User: The target is FAD assembly factor SdhE: MTGLILSSAELDPRRRRILFRCWHRGIREMDLILGQFAEAEIAQMDEATLDELERIMSEEDQDLVKYITGASPVPAHLQTPLFERIAACRPDFSPVTLEGLGRSE
The starting antibody Fv, numbered sequentially along its heavy (HC) and light (LC) chains: VH: QVQLVQSGAEVKKPGASVKVSCKASGYTFTDYYIHWVRQAPGQRLEWMGDIYPFLGTTGYNQKFKGRVTITRDTSASTAYMELSSLRSEDTAVYYCARYRDYALDSWGQGTLVTVSS VL: DIVMTQSPLSLPVTPGEPASISCRSRQSLQDRFGFNYLAWYLQKPGQSPQLLIYKASNRASGVPDRFSGSGSGTDFTLKISRVEAEDVGVYYCFQTKQIPYTFGGGTKLEIK

Predicted complex (target, then binder):
């Protein structure tokens, strides 16, 4: 029998809360970086990875954007494989992409 | 105290351009969007576009496509809105505002731009 | 563009009485998480707009608690429990769900 394909709406409360926070940073660029990354991966993250993601999310957005773009050195507590993957997957910030986001996701 | 101080009123002829400045103080200029909103006499507020000063990325209202350019000078903590090919319908008060936490929480004093033949 | 419609257009109120202003959008301002991209502004005569409510129901810093926002999706309400003379001006709702961001047509609150 085929398995069920679970939508993001069926995530457990912790994962839904983290996904909500990733998509509601208040800066369109950070919403895209964290929101798209978490959307793609959060269902498969173990508890330790979720703990690390929450630690990254506790940083101020204006600081995170500087770390991700290389404008400031990444502090030691963020020098992790997870953060490196987040920084490497940043999306295209072109006006068309930002204008098409819609924030409905 | 967060302040946004705009350049003074302008009188322009149709076909000209205007560039309005918005100097920020009391916070880190690069941390938050600056939005541009105008209000023609007796009309509703109309969103024109925005800029994230750290990255220089912009969003525009397609109504103004090709006529509005939003820029910034991070060293001067100043955003700019330039509107070209002016028409009499562009007579309005132009506001800048800081966007924080899904709201325009601090507004400039407004700049009256009058376009008359 | 998301069309935003306010009612009433003009709202005369006796001081001390409540007031209620409606804002309706042609498209939902709510995302799949229940987040509402709606704010309320007051423009007093001769002044720049000032923020009252953001995220549909959160009062901005310094805004008196007689102001409250409610609603979700396409239907939002701003309430003033006891109108004061300083509340005179034009009230606007504003959506940041999608570009272009759009304002309502405004509701002029007057003291009668």
């Amino acid at each position: 029998m085929t398995g069920l394909i679970l939508s993001s709406a069926e995530l457990d409360p912790r994962r839904r809360r983290i996904l909500f926070r990733c998509w509601h940073r208040g800066i369109r660029e950070m919403d895209l970086i964290l929101g798209q990354f978490a959307e793609a991966e959060i269902a498969q993250m173990d508890e330790a990875t979720l703990d690390e993601l929450e630690r990254i999310m506790s940083e101020e957005d204006q600081d995170l954007v500087k770390y991700i773009t290389g404008a400031s050195p990444v502090p030691a507590h963020l020098q992790t494989p997870l953060f490196e993957r987040i920084a490497a997957c940043r999306p295209d910030f072109s006006p068309v992409t930002l204008e098409g986001l819609g924030r409905s996701e | 105290q967060v302040q946004l101080v705009q350049s003074g009123a302008e009188v322009k002829k149709p076909g000209a351009s205007v560039k309005v400045s918005c100097k920020a103080s009391g916070y880190t200029f690069t941390d938050y969007y600056i939005h541009w909103v105008r209000q023609a006499p007796g009309q509703r507020l109309e969103w024109m576009g925005d800029i994230y000063p750290f990255l220089g990325t912009t969003g525009y209202n397609q109504k103004f496509k090709g006529r509005v350019t939003i820029t910034r000078d991070t060293s001067a903590s100043t955003a700019y809105m330039e509107l070209s090919s002016l028409r009499s319908e562009d007579t309005a008060v132009y506001y800048c505002a800081r966007y924080r936490d899904y709201a325009l929480d601090s507004w400039g004093q407004g700049t009256l731009v009058t376009v008359s033949s | 563009d998301i069309v935003m419609t306010q009612s009433p257009l003009s709202l005369p109120v006796t001081p001390g009485e409540p007031a209620s202003i409606s804002c309706r959008s042609r498209q939902s301002l709510q995302d799949r998480f229940g987040f509402n991209y709606l704010a309320w502004y007051l423009q007093k005569p001769g002044q720049s707009p000032q923020l009252l409510i953001y995220k549909a129901s959160n009062r901005a810093s310094g805004v008196p608690d007689r102001f409250s926002g409610s609603g979700s999706g396409t239907d939002f309400t701003l309430k003033i429990s006891r109108v004061e003379a300083e509340d005179v001006g034009v009230y606007y709702c504003f959506q940041t769900k999608q570009i272009p961001y759009t304002f309502g047509g405004g509701t002029k609150l007057e003291i009668k």

Expert: All structures and binding effects here are computed, not measured.

User: Before I order HC F to Y at position 54, LC R to L at position 32 and LC F to L at position 33 together, do they hurt binding?

Expert: Yes, predicted binding suffers badly. In the parent, HC F54 rests on target V65, K66 and A71, LC R32 forms a salt bridge with target E39, and LC F33 covers target L19, F20, W23 and H24. The variant has no reliable pose, and no mutation can be singled out.

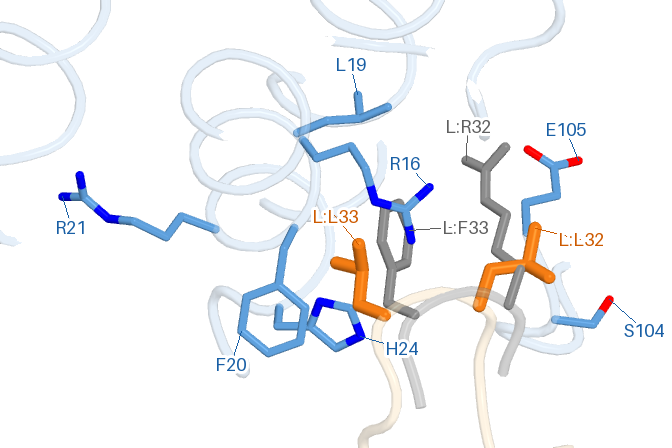
LC F33L and R32L on the parent's pose near target L19, F20 and H24, with old side chains gray, new ones orange and target residues blue. Dashes in these pictures mark polar contacts in a single prediction; the text goes by what most predictions agree on, which may be fewer bonds.

User: Say we engineer only HC F to Y at position 54. Gain, loss or no real change?

Expert: A predicted loss. This CDR-H2 ring keeps its contacts, while HC L55 replaces HC Y52 against target V65. The added hydroxyl finds no hydrogen-bond partner and may be costly to bury.

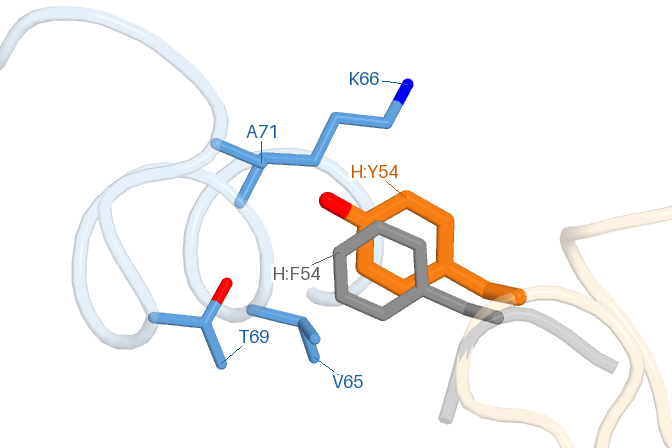
HC F54Y beside target V65, K66 and A71.

User: Does HC Y to F at position 33 improve complementarity?

Expert: No, predicted binding worsens sharply, leaving no dependable pose. In CDR-H1, Y33 lies against target I27 and R28 and hydrogen-bonds to E29 and the R28 backbone. Phenylalanine keeps only the ring, so a polar group probably matters here.

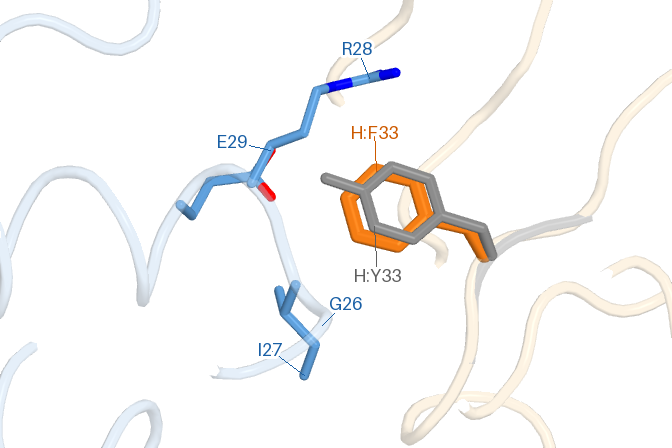
HC Y33F on the parent's pose near target I27, R28 and E29.

User: Would LC D to S at position 31 hurt binding?

Expert: Yes, severely in the prediction, with no trustworthy pose. In CDR-L1, D31 hydrogen-bonds to target H24 and touches S104. Serine may lack the reach or charge to replace it.

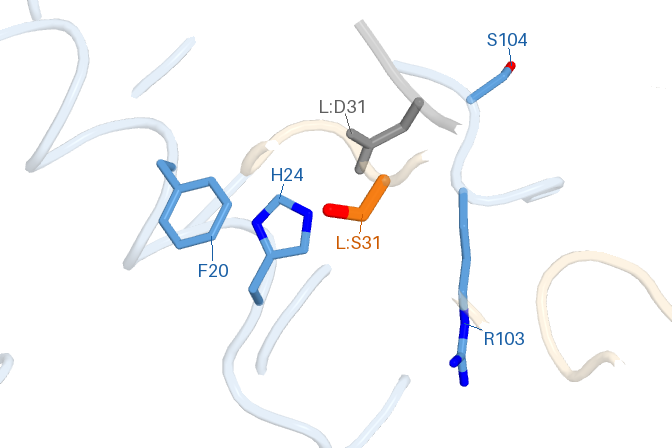
LC D31S on the parent's pose near target H24 and S104.

User: Say we make HC Y to M at position 102. Gain or loss?

Expert: A computed loss. This CDR-H3 residue still meets target H24 and G26 but loses its hydrogen bond to the G26 backbone. A flexible chain may also fit there less well than a flat ring.

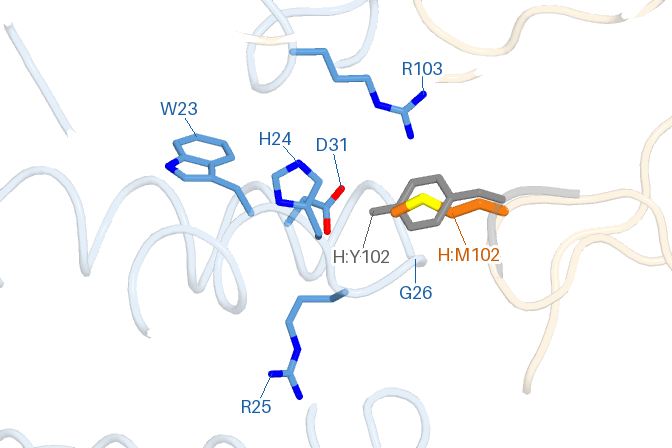
HC Y102M beside target H24 and G26.

User: Does LC Y to W at position 101 improve the fit?

Expert: No, modelled binding worsens. In CDR-L3, Y101 hydrogen-bonds to target R28, whereas the bulkier tryptophan makes no stable contact, perhaps because it offers arginine no oxygen acceptor.

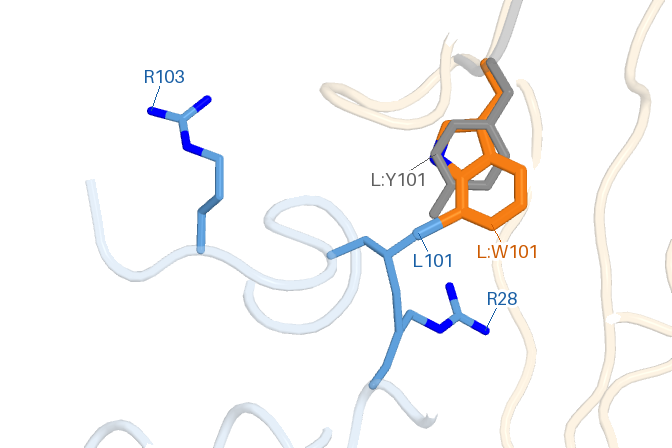
LC Y101W near target R28.

User: Before I order that LC Y to W at position 101 with HC G to R at position 59 and HC Y to S at position 99, does the set hurt?

Expert: Yes, predicted binding drops steeply, and no credible pose emerges. HC G59 only grazes target R28 and E99, and HC Y99 target G26 and R103. The drop exceeds tryptophan's alone, so one or both HC mutations probably contribute.

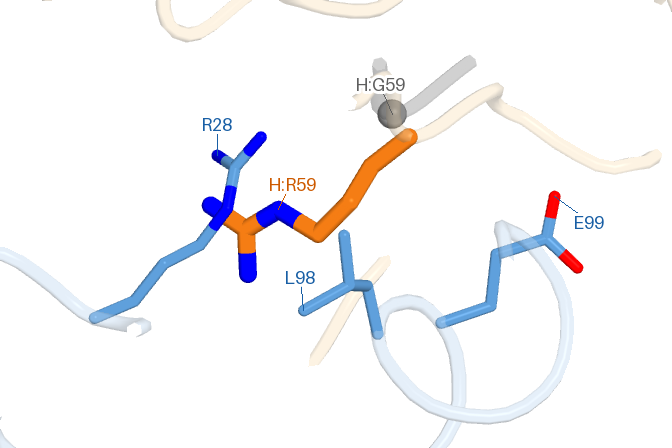
HC G59R on the parent's pose near target R28 and E99.

User: Say we combine LC R to K at position 32, Y to F at position 37 and I to L at position 99. Gain or loss?

Expert: An expected loss. Lysine keeps the salt bridge to target E39 but leaves E105. Phenylalanine gives up a hydrogen bond to target H24 and packing on R103, and leucine slips off target E99. Their effects cannot be separated.

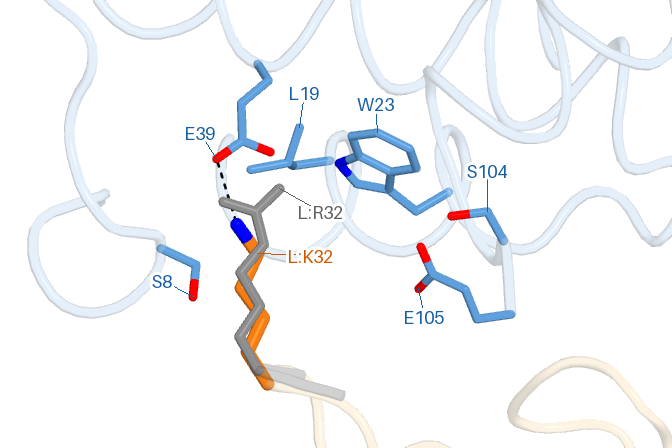
LC R32K near target E39 and E105.

User: Do HC Y to H at position 33, LC F to L at position 35 and LC Y to F at position 37 improve complementarity?

Expert: Yes, predicted binding improves, and this becomes the parent. HC H33, still a polar ring, keeps the hydrogen bond to target E29, though not to the R28 backbone. LC L35 still covers target F20 and H24. LC F37 and Y101 lose their bonds to target H24 and R28, respectively. With so much lost, the contacts don't explain the gain.

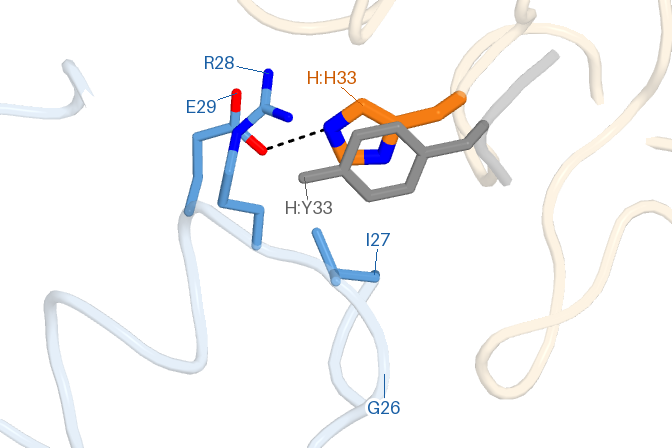
HC Y33H beside target I27, R28 and E29.

User: Would HC Y to F at position 102 hurt this parent?

Expert: No, it is predicted to help, and it carries forward. The ring stays on target H24 and G26 but loses the hydrogen bond it makes to target D31 in this parent. LC K97 gains a backbone bond with target R103. Given methionine's result, the ring seems to matter more than the hydroxyl.

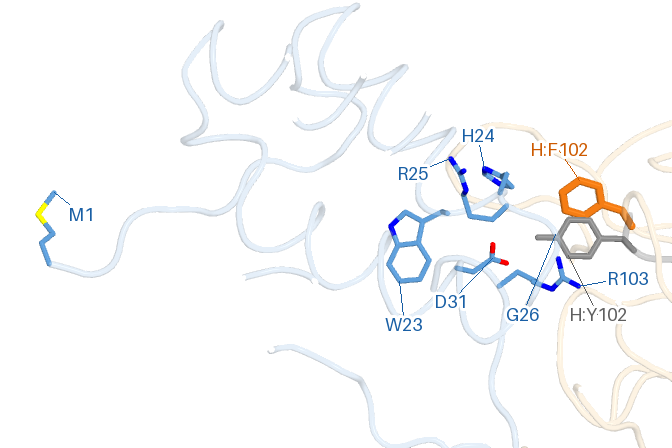
HC Y102F beside target H24, G26 and D31.

User: Say we engineer LC D to G at position 31. Gain or loss?

Expert: A large predicted loss. Glycine forfeits the hydrogen bond to target H24 and packing on S104, and may loosen the loop. As with serine, the carboxylate appears hard to replace.

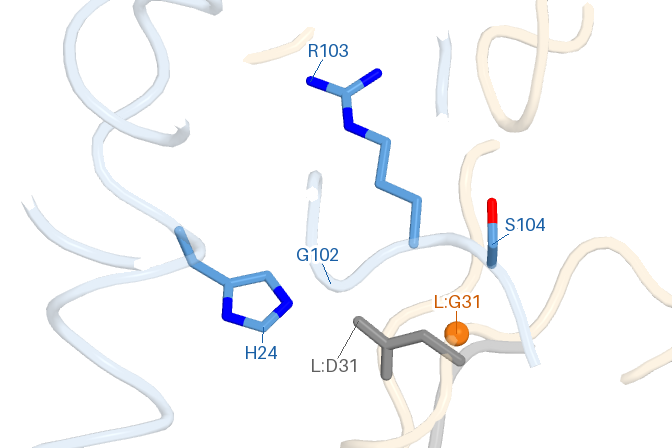
LC D31G near target H24 and S104.

User: Do LC L to F at position 35 and Q to A at position 98 improve the fit?

Expert: Yes, computed binding improves, giving a new parent. The restored phenylalanine meets target F20 and H24, as leucine does, perhaps more snugly. LC Q98 only brushes the target's C-terminal tail, and alanine makes no lasting contact. Neither mutation earns the credit alone.

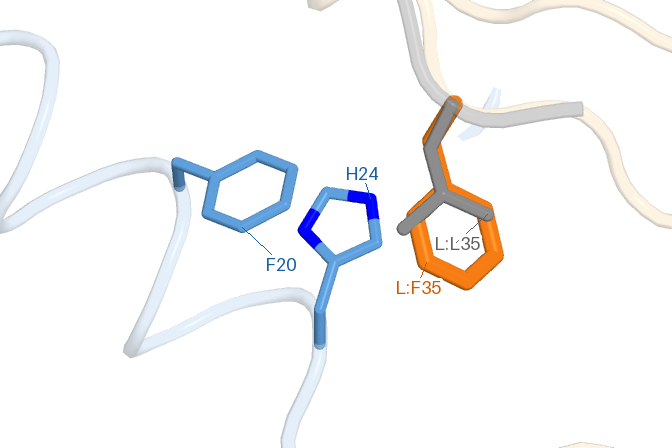
LC L35F beside target F20 and H24.

User: Before I order LC R to H at position 32, does it hurt?

Expert: Yes, predicted binding suffers. Histidine keeps a backbone hydrogen bond to target R16 but loses the E39 salt bridge and contacts with S104 and E105. It is probably too short and too rarely charged.

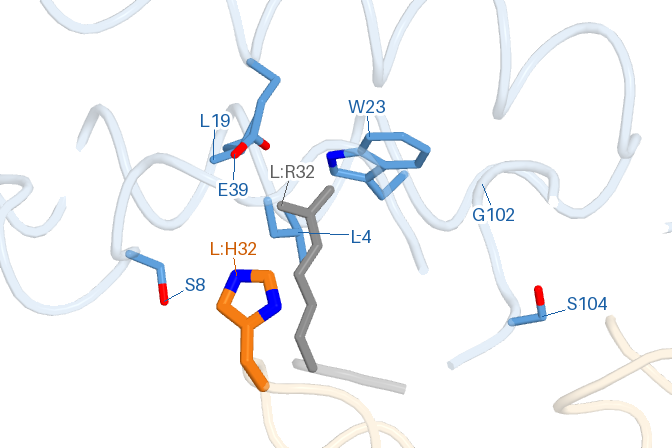
LC R32H near target E39 and S104.

User: Say we pair HC Y to Q at position 99 with LC F to L at position 33. Gain or loss?

Expert: A modelled loss. Glutamine gains a hydrogen bond to the target G26 backbone, while leucine holds target L19, F20, W23 and H24 but loses R16. The smaller side chain may cover that helix less fully, though either mutation could be responsible.

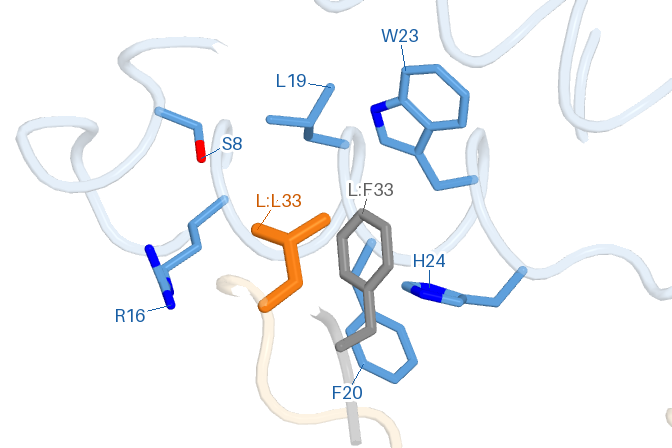
LC F33L beside target R16, L19, F20, W23 and H24.

User: Do LC S to R at position 28, D to Q at position 31 and R to S at position 32 improve complementarity?

Expert: No, predicted binding worsens greatly. LC position 28 goes from skimming target E105 to no stable contact. The bonds to target H24 and E39 vanish, and LC F33 leaves target L19, W23 and H24, suggesting that CDR-L1 loses its footing.

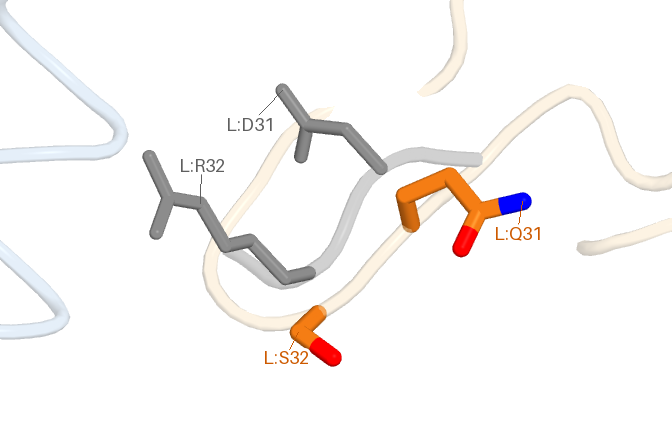
LC R32S and D31Q, with the parent laid onto the new pose and no target residue near enough to draw.

User: Would HC F to M at position 54 with LC F to H at position 33 hurt?

Expert: Yes, binding is expected to suffer. Methionine keeps target V65 and K66 and adds Q62, while histidine loses target R16. Polar histidine may suit the greasy patch around target L19 and F20 poorly, but its effect isn't isolated.

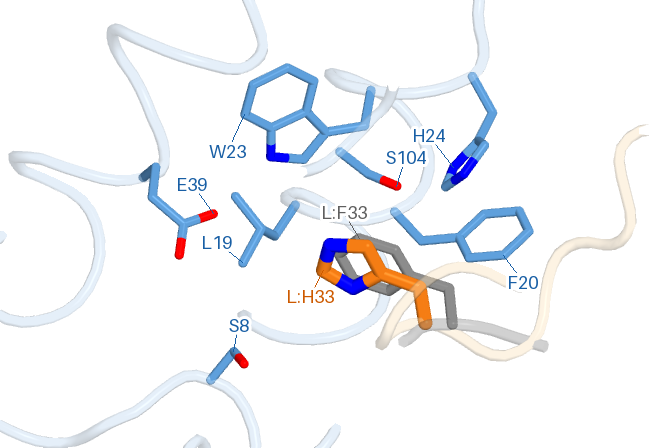
LC F33H beside target L19, F20, W23 and H24.

User: Say we combine HC D to E at position 31, HC F to S at position 54 and LC D to Y at position 31. Gain or loss?

Expert: A heavy predicted loss, with no reliable pose. The original residues contact target Q62, V65 with K66, and H24 with R103, respectively. Removing a packing ring and the LC carboxylate together could plausibly unseat both chains.

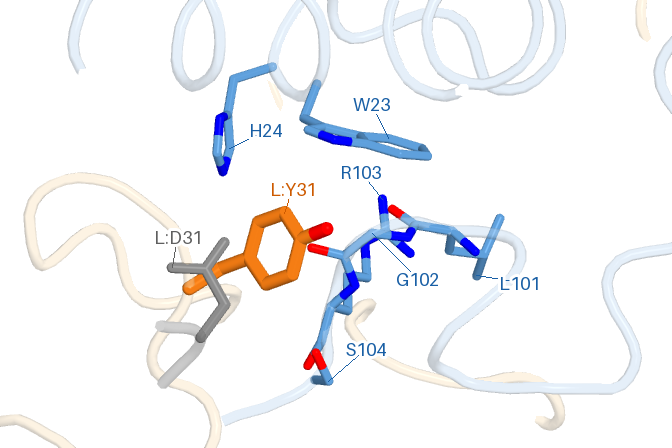
LC D31Y on the parent's pose near target H24 and R103.

User: Which design is best overall?

Expert: The current parent, with a confidently modelled interface and far better predicted binding than the start. It carries HC Y33H and Y102F and LC Y37F and Q98A: VH: QVQLVQSGAEVKKPGASVKVSCKASGYTFTDYHIHWVRQAPGQRLEWMGDIYPFLGTTGYNQKFKGRVTITRDTSASTAYMELSSLRSEDTAVYYCARYRDFALDSWGQGTLVTVSS VL: DIVMTQSPLSLPVTPGEPASISCRSRQSLQDRFGFNFLAWYLQKPGQSPQLLIYKASNRASGVPDRFSGSGSGTDFTLKISRVEAEDVGVYYCFQTKAIPYTFGGGTKLEIK

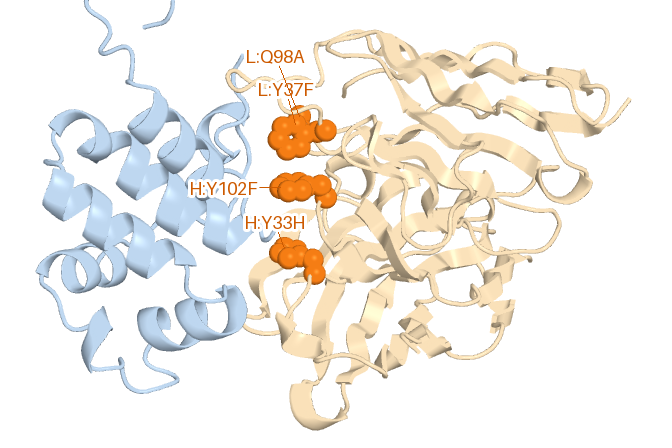
The final complex, with the target pale blue, the binder pale orange and changed side chains as orange spheres.

User: What does this target want from a binder?

Expert: The predictions favor aromatic packing flanked by well-placed polar groups. On the LC, they favor aspartate at 31 for target H24, arginine at 32 for target E39, phenylalanine at 33 and, less certainly, 35 for the helix around target F20, and tyrosine at 101 for target R28.

On the HC, they favor a hydrogen-bonding ring at 33 for target E29, and phenylalanine at 54 for target V65 and K66 and at 102 for target H24 and G26. HC D50, Y52, L55 and T57 also engage target I27 to E29, though their substitution is untested.

The predictions argue most strongly against replacing LC D31 or making HC 33 nonpolar. They also disfavor histidine at LC 32, tryptophan at LC 101, tyrosine at HC 54 and methionine at HC 102.